User: The target is ARAD1C33550p: MSTKDKVEQYIKEHKVFIASKSYCPFCKRAKDLLRSLDVEFFAIELDQIPDGAEIQDILEEITKQRTVPNIFINGVHVGGCDDLFKAHDSGKLKELLGQ
The starting nanobody is: QVQLQESGGGLVQAGGSLRLSCAASGGTSSLAAMAWFRQAPGKAREFAAGIIRKGGLTDYEDSVKGRFTISRDNAKNTMYLQMNSLKPEDTAVYYCAAPKFLNLKARYEEKGYDYWGKGTQVTVSS

Computed backbone of the complex, before any changes:
Amino acid sequence: MSTKDKVEQYIKEHKVFIASKSYCPFCKRAKDLLRSLDVEFFAIELDQIPDGAEIQDILEEITKQRTVPNIFINGVHVGGCDDLFKAHDSGKLKELLGQ
Amino acid sequence: QVQLQESGGGLVQAGGSLRLSCAASGGTSSLAAMAWFRQAPGKAREFAAGIIRKGGLTDYEDSVKGRFTISRDNAKNTMYLQMNSLKPEDTAVYYCAAPKFLNLKARYEEKGYDYWGKGTQVTVSS
């Protein structure tokens, strides 16, 4: 299974998928928001896995975003930490999570 | 490869209605979203309406809100655009589009979409 197939599988199979780095404060903020809303998420820590750099390259190609957190909800690319908070504040986060 | 095919365009008098269809085929089970773009004569192709498969979120360009309704039949992998109260300024080629992965920030832009239909002409006479 290629790394690209693996990335697509992460996005497809998880309601919330986060590409993260373990040392990133914005990644922690995004996770803390989701936890406060009792929302489950699947995160991979790119700095702690052998193919993390390749995964980040693939995510940048797909989304035009290299930065972490890189957040997907039900297959939709939401963006980074600020984008997640904006989606929450506007009520769009509940809609993306629904059904 | 994903293929999109529009149908339902035509000539209609102002105030009339048309229903556009976009059939998706070729590995479409994972499409998260679909959208309609339109290109009026001499203008850029612009977002008209979009729909997200999960949650049913719909979005409309301001000039069509209340007149156009987007819907999706997931079992048939088909998207519809019901266009009511048509105006001459709605005259355009209408394109069905779908992304491999929808970028929420790019959902109103051509670059946010990977697959495109050939387009169907809608002409609204006064």
């Amino acid at each position: 299974m290629s790394t690209k197939d693996k990335v697509e599988q992460y996005i497809k199979e998880h309601k919330v998928f986060i590409a993260s780095k373990s040392y990133c404060p914005f990644c922690k903020r995004a996770k803390d928001l989701l936890r406060s809303l009792d929302v489950e998420f699947f995160a991979i820590e790119l700095d702690q896995i052998p193919d993390g750099a390749e995964i980040q390259d693939i995510l940048e190609e797909i989304t035009k975003q290299r930065t972490v957190p890189n957040i997907f909800i039900n297959g939709v690319h939401v963006g980074g930490c600020d984008d997640l908070f904006k989606a929450h504040d506007s009520g769009k986060l509940k809609e993306l999570l629904g059904q | 490869q994903v293929q999109l095919q529009e149908s339902g365009g035509g000539l209609v008098q102002a105030g009339g209605s048309l229903r556009l269809s976009c059939a998706a085929s070729g590995g479409t089970s994972s499409l998260a979203a679909m959208a309609w773009f339109r290109q009026a004569p001499g203008k850029a192709r612009e977002f008209a309406a979009g729909i997200i498969r999960k949650g049913g979120l719909t979005d409309y360009e301001d000039s069509v809100k209340g007149r156009f309704t987007i819907s999706r039949d997931n079992a048939k992998n088909t998207m519809y655009l019901q266009m009511n109260s048509l105006k001459p300024e709605d005259t355009a080629v209408y394109y069905c589009a779908a992304p491999k992965f929808l970028n929420l920030k790019a959902r109103y832009e051509e670059k946010g979409y990977d697959y495109w239909g050939k387009g169907t002409q809608v002409t609204v006479s006064s």
Where do they meet?

Reply: The nanobody's CDR3 loop lies along the target's strand at Val76, His77 and Val78, while CDR2 reaches target Asn74 and the helix carrying Lys92, Glu95 and Leu96. Numbering is sequential along each chain. All structures and binding effects here are computed, not measured, and may be mistaken.

User: What's the binding verdict on the first step, L57R?

Reply: Unfavorable: weaker predicted binding. Leu57 in CDR2 rests against target Lys92, whereas the arginine variant has no reliable pose. Repulsion between positive charges is a plausible cause.

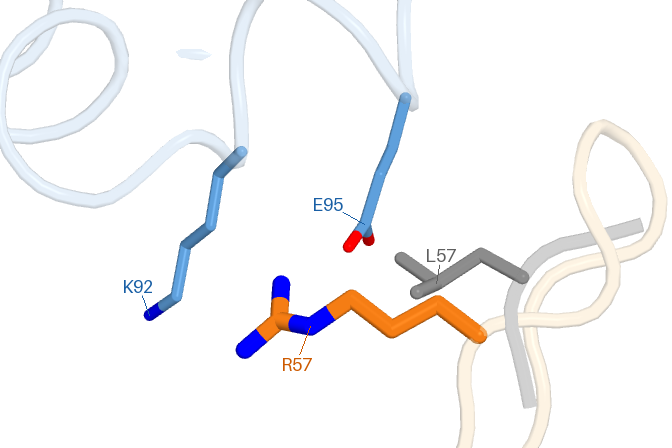
L57R beside target Lys92 and Glu95, with the old side chain gray, the new one orange and target residues blue. The close-ups each come from a single predicted structure, whose polar contacts are dashed; the text follows the consensus of the predictions, so the two can differ.

User: Tighter or looser binding after L104H?

Reply: Looser, as modelled. Leu104 in CDR3 nestles among target Val76, Val78, Lys92 and Leu96, and its backbone hydrogen-bonds to that of His77. Histidine leaves the binder's placement uncertain, probably being too polar for this greasy patch.

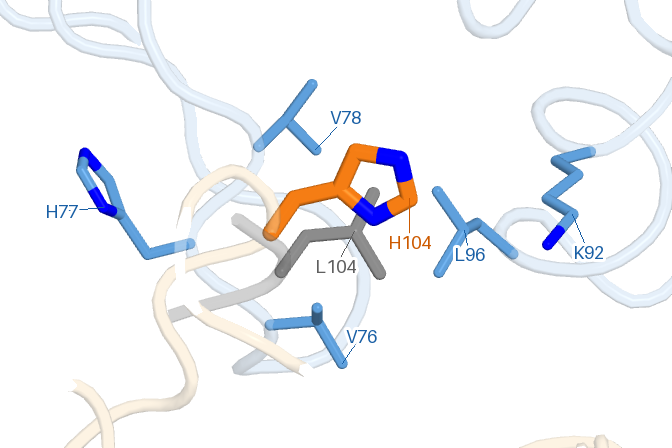
L104H with target Val76, His77, Val78, Lys92 and Leu96.

User: Is the L57A variant likely to gain or lose affinity?

Reply: Likely neither; predicted affinity holds, so leucine stays. Alanine contacts target Glu95 instead of Lys92, and binder Ala32 meets target Gly75. Leucine's bulk seems dispensable at this stage.

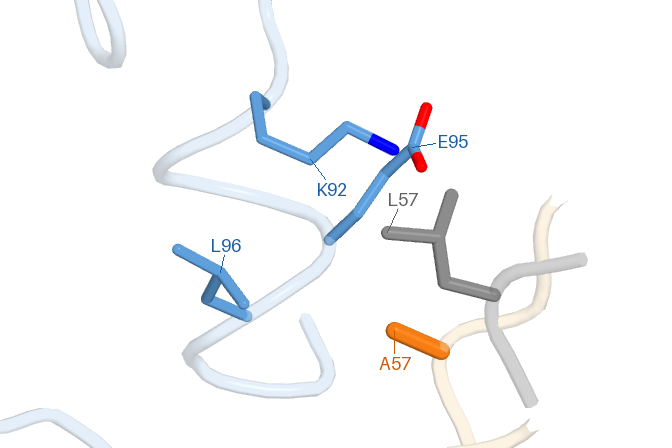
L57A with target Lys92, Glu95 and Leu96.

User: Does N103S give better affinity than the best design so far?

Reply: Yes, better predicted affinity, and the change is kept. Asn103 in CDR3 hydrogen-bonds to the backbone of target Thr63 and leans on His77, while the smaller serine only grazes His77. These contacts don't explain the gain.

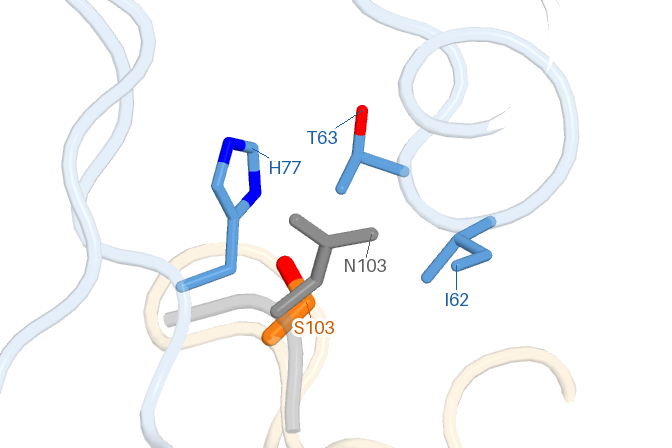
N103S with target Ile62, Thr63 and His77.

User: Is this binder improved by S30T?

Reply: It appears not; the prediction is about the same, so serine stays. Ser30 in CDR1 just brushes target Lys12, and threonine makes no lasting contact, suggesting a peripheral position.

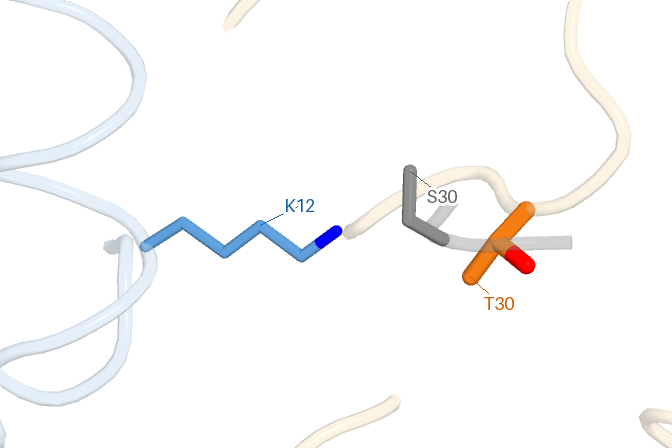
S30T with target Lys12.

User: What does F101K do to binding?

Reply: It greatly weakens predicted binding. Phe101 in CDR3 lies against target Glu8, Ile11 and Ile62, but with lysine no dependable pose emerges. Placing a charge beside the isoleucines probably costs more than Glu8 could repay.

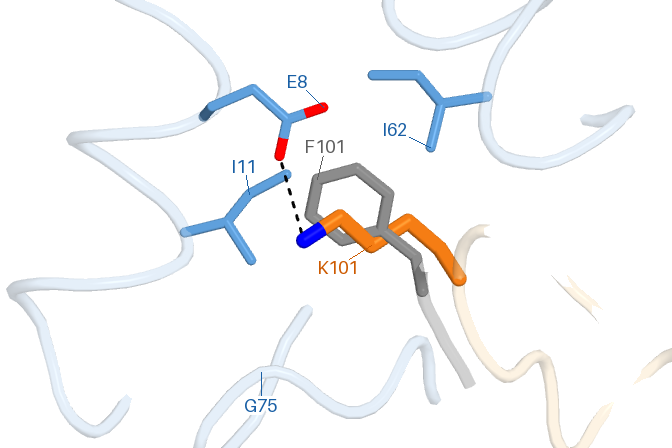
F101K with target Glu8, Ile11, Ile62 and Gly75.

User: What's the verdict on F101Y?

Reply: Indifferent: no real change in computed binding, so phenylalanine stays. Tyrosine keeps a ring against target Ile11 and Ile62 and hydrogen-bonds to Glu8. That bond may merely replace bonds to water.

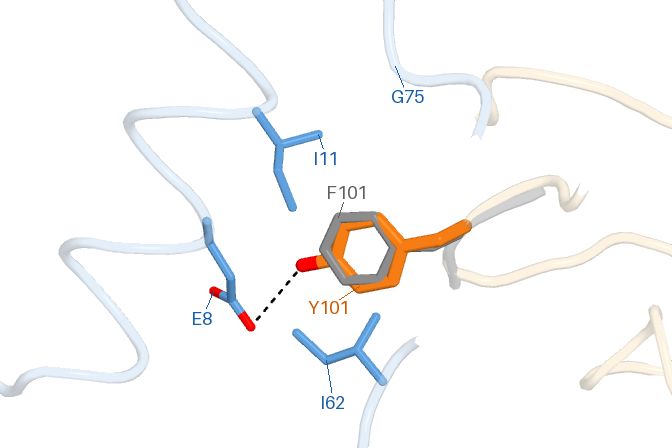
F101Y with target Glu8, Ile11, Ile62 and Gly75.

User: Tighter or looser after L104M?

Reply: Neither, really, in the prediction, and leucine remains. Methionine loses touch with target Lys92 but preserves the packing against Val76, Val78 and Leu96 and the backbone bond to His77. Another nonpolar side chain of similar size apparently serves.

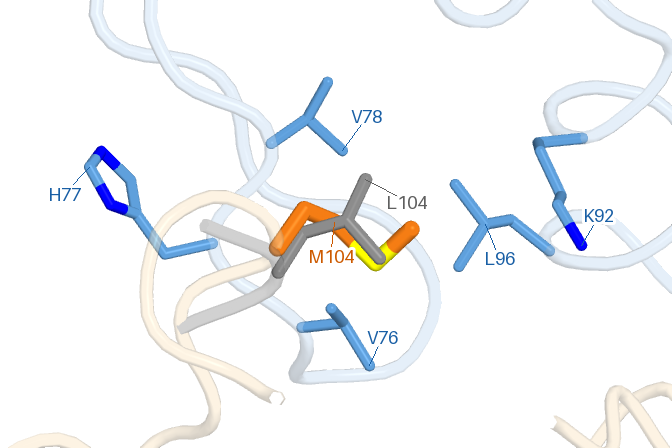
L104M with target Val76, His77, Val78, Lys92 and Leu96.

User: Should L104Q gain or lose affinity?

Reply: It is expected to lose affinity. Leucine's fit against target Val76, Val78 and Leu96 gives way to an uncertain pose. Glutamine is about the size of the tolerated methionine, which points to polarity as the problem.

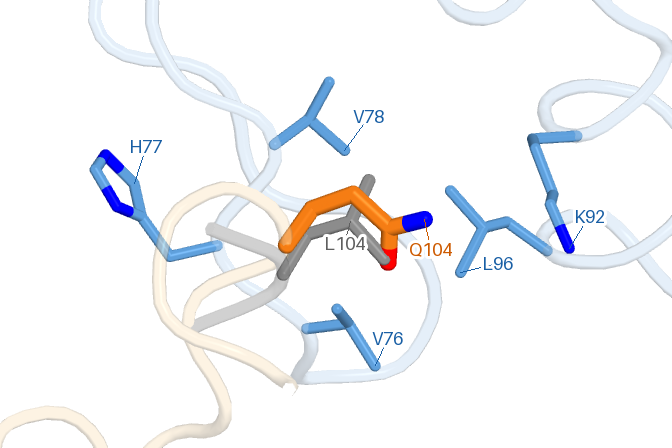
L104Q with target Val76, His77, Val78, Lys92 and Leu96.

User: Does G56N give better affinity than the best design so far?

Reply: Yes, far better predicted affinity, and it joins N103S. Gly56 in CDR2 has no stable contact. Asn56 forms a backbone-to-backbone hydrogen bond with target Glu95, rests against Gly98 and hydrogen-bonds to its backbone.

Binder Ala32, Ile52 and Leu57 also gain packing with target Gly75, Leu96 and Lys92, respectively. Fastening CDR2 to the helix end may seat the whole binder more snugly.

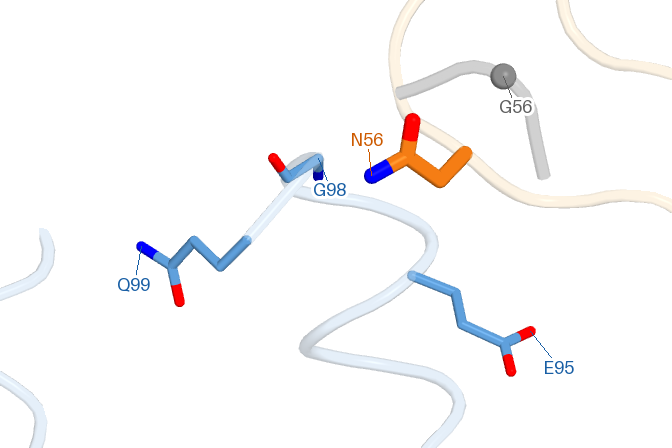
G56N with target Glu95, Gly98 and Gln99, the old binder superimposed on the new pose.

User: Is the binder improved by K54R?

Reply: It appears not; modelled binding worsens sharply. Arginine keeps this CDR2 position against target Asn74 and adds a hydrogen bond to it. However, binder Ala32 leaves target Gly75, and binder Asn56 loses its bond to target Gly98. The larger side chain may displace the loop.

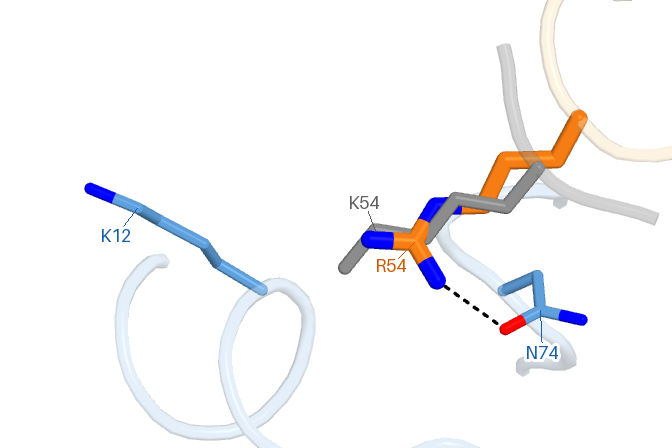
K54R with target Lys12 and Asn74.

User: What does R107F do to binding?

Reply: Nothing notable is predicted, so arginine stays. Arg107 in CDR3 sits near target Lys92, another positive charge. Phenylalanine removes that pairing but finds no steady partner, and binder Leu104 loses contact with target Leu96, perhaps cancelling any benefit.

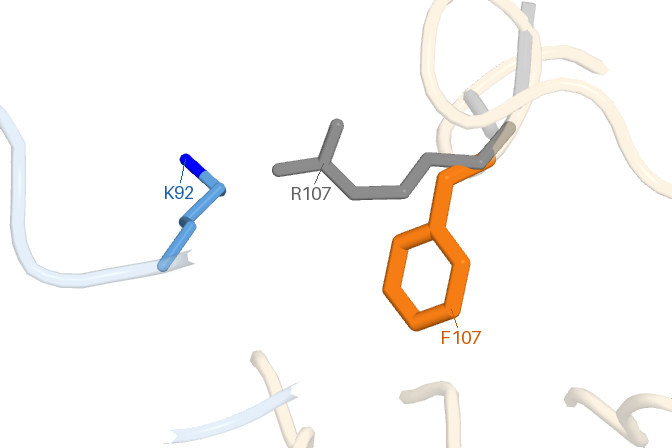
R107F with target Lys92.

User: What's the binding verdict on L57Y?

Reply: Unfavorable: weaker computed binding. Leu57 now lies against target Lys92, Glu95 and Leu96. Tyrosine retains those partners and adds a backbone hydrogen bond with Glu95, so the contacts leave the loss unexplained.

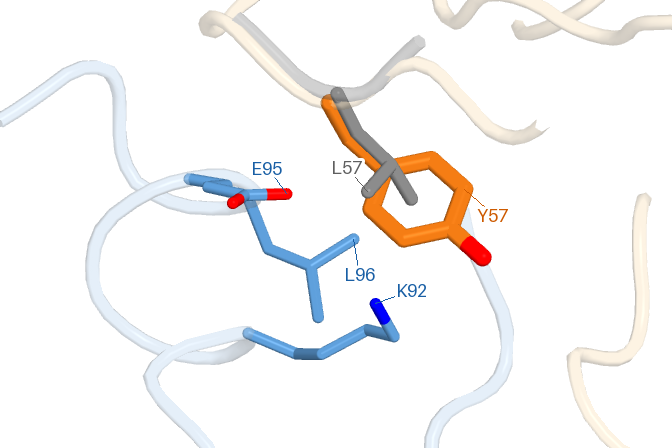
L57Y with target Lys92, Glu95 and Leu96.

User: Tighter or looser after G55A?

Reply: Looser, by prediction. Gly55 in CDR2 skims target Asn74 and the stretch from Glu95 to Gly98. Alanine presses on Leu96, while binder Lys54 and Leu104 gain contacts with target Lys12 and Lys92, respectively. But binder Ile52 loses target Leu96, and binder Asn56 loses its hydrogen bonds to the target. Even a methyl group seems to crowd this turn.

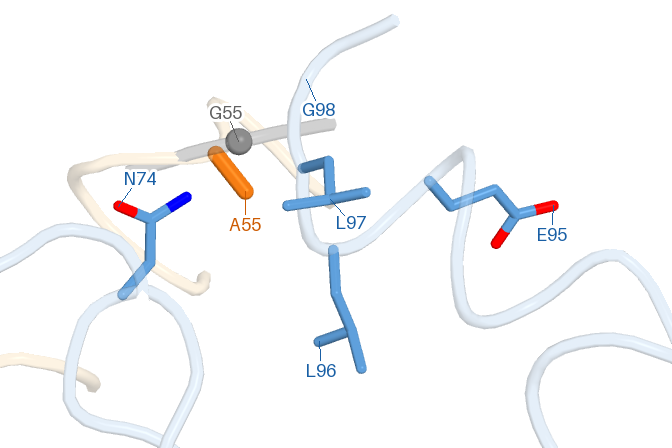
G55A with target Asn74, Glu95, Leu96, Leu97 and Gly98.

User: Is N56H likely to gain or lose affinity?

Reply: It is predicted to lose a great deal. Asparagine's bonds to target Glu95 and Gly98 vanish, leaving histidine in faint contact with Glu95, and binder Leu57 slips off target Leu96. The ring probably cannot reproduce asparagine's bonding geometry.

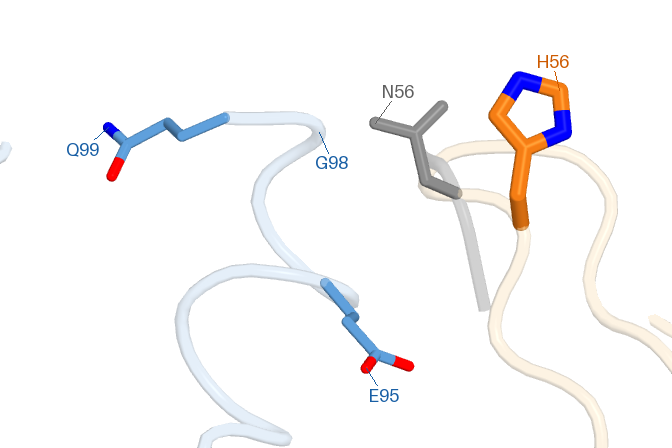
N56H with target Glu95, Gly98 and Gln99.

User: Does F101Y, now alongside Asn56, beat the best design so far?

Reply: No, its predicted affinity is poorer. Of phenylalanine's target partners, Glu8, Ile11 and Ile62, tyrosine keeps only Ile11. Binder Lys105 gains packing with target Asp83, but binder Ala32 and Ile52 lose target Gly75 and Leu96, and Asn56 loses its bond to target Gly98. A change that is neutral in one design can hurt in another.

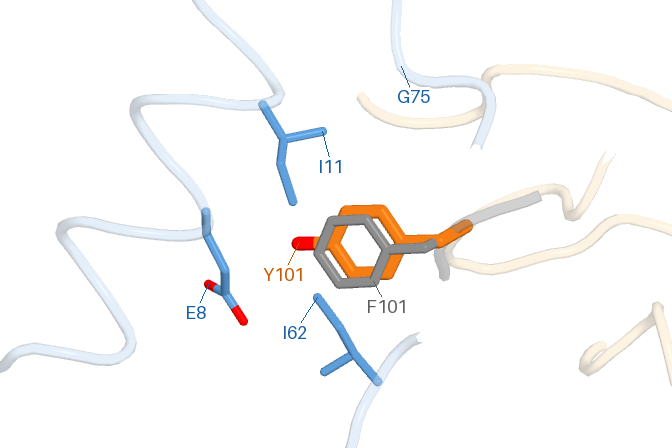
F101Y with target Glu8, Ile11, Ile62 and Gly75.

User: Is the binder improved by F101I?

Reply: It appears so; predicted binding strengthens, and the change is kept. Where phenylalanine lies against target Glu8, Ile11 and Ile62, isoleucine only brushes Ile11, Phe72, Gly75 and His77. Binder Lys105 gains packing with target Asp83, this time without losses elsewhere. A smaller nonpolar residue may let the loops settle better.

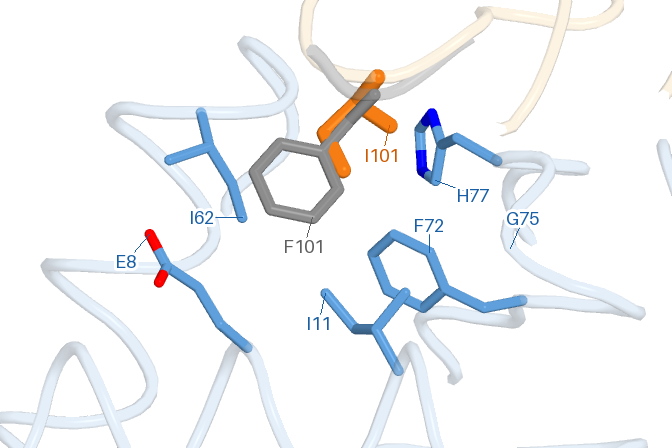
F101I with target Glu8, Ile11, Ile62, Phe72, Gly75 and His77.

User: What does L102F do to binding?

Reply: It severely weakens modelled binding. Both CDR3 residues touch target Val76 and pair with the backbone of His77. Binder Ser103 and Leu104 gain contacts with target His77 and Lys92, but binder Ile52 loses target Val76 and Leu96, and Asn56 loses its backbone bond to target Glu95. The ring may push CDR2 aside.

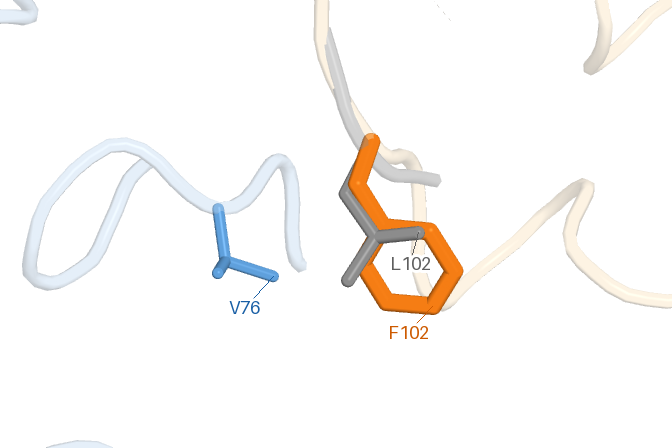
L102F with target Val76.

User: Which design is best overall?

Reply: The one carrying N103S, G56N and F101I, which has a confidently modelled interface and is predicted to bind far better than the start: QVQLQESGGGLVQAGGSLRLSCAASGGTSSLAAMAWFRQAPGKAREFAAGIIRKGNLTDYEDSVKGRFTISRDNAKNTMYLQMNSLKPEDTAVYYCAAPKILSLKARYEEKGYDYWGKGTQVTVSS

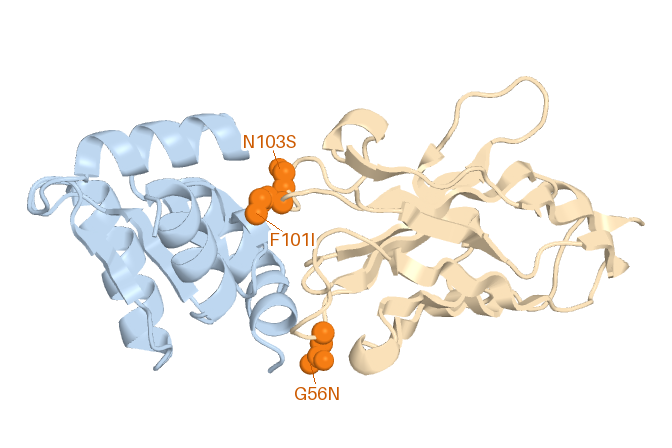
The final complex, with the target pale blue, the binder pale orange and side chains that differ from the start as orange spheres.

User: What does this target want from a binder?

Reply: In CDR3, the predictions favor Leu102 and Leu104 bonding to the backbone of target His77 and covering the nonpolar patch around Val76. Methionine also serves at 104. They prefer isoleucine at 101 and serine at 103.

In CDR2, they favor Asn56 bonding to the backbone of target Glu95 and Gly98, with glycine at 55, lysine at 54 and leucine at 57. Binder Ile52 covers target Val76 and Leu96, and binder Asp59 and Lys105 form salt bridges with target Lys92 and Asp83, though no step tests those positions.

They disfavor polar residues at 104, lysine at 101, tyrosine there once Asn56 is present, and extra bulk at 54 through 57 or at 102. Above all, they favor preserving Asn56's hydrogen bonds over adding contacts elsewhere.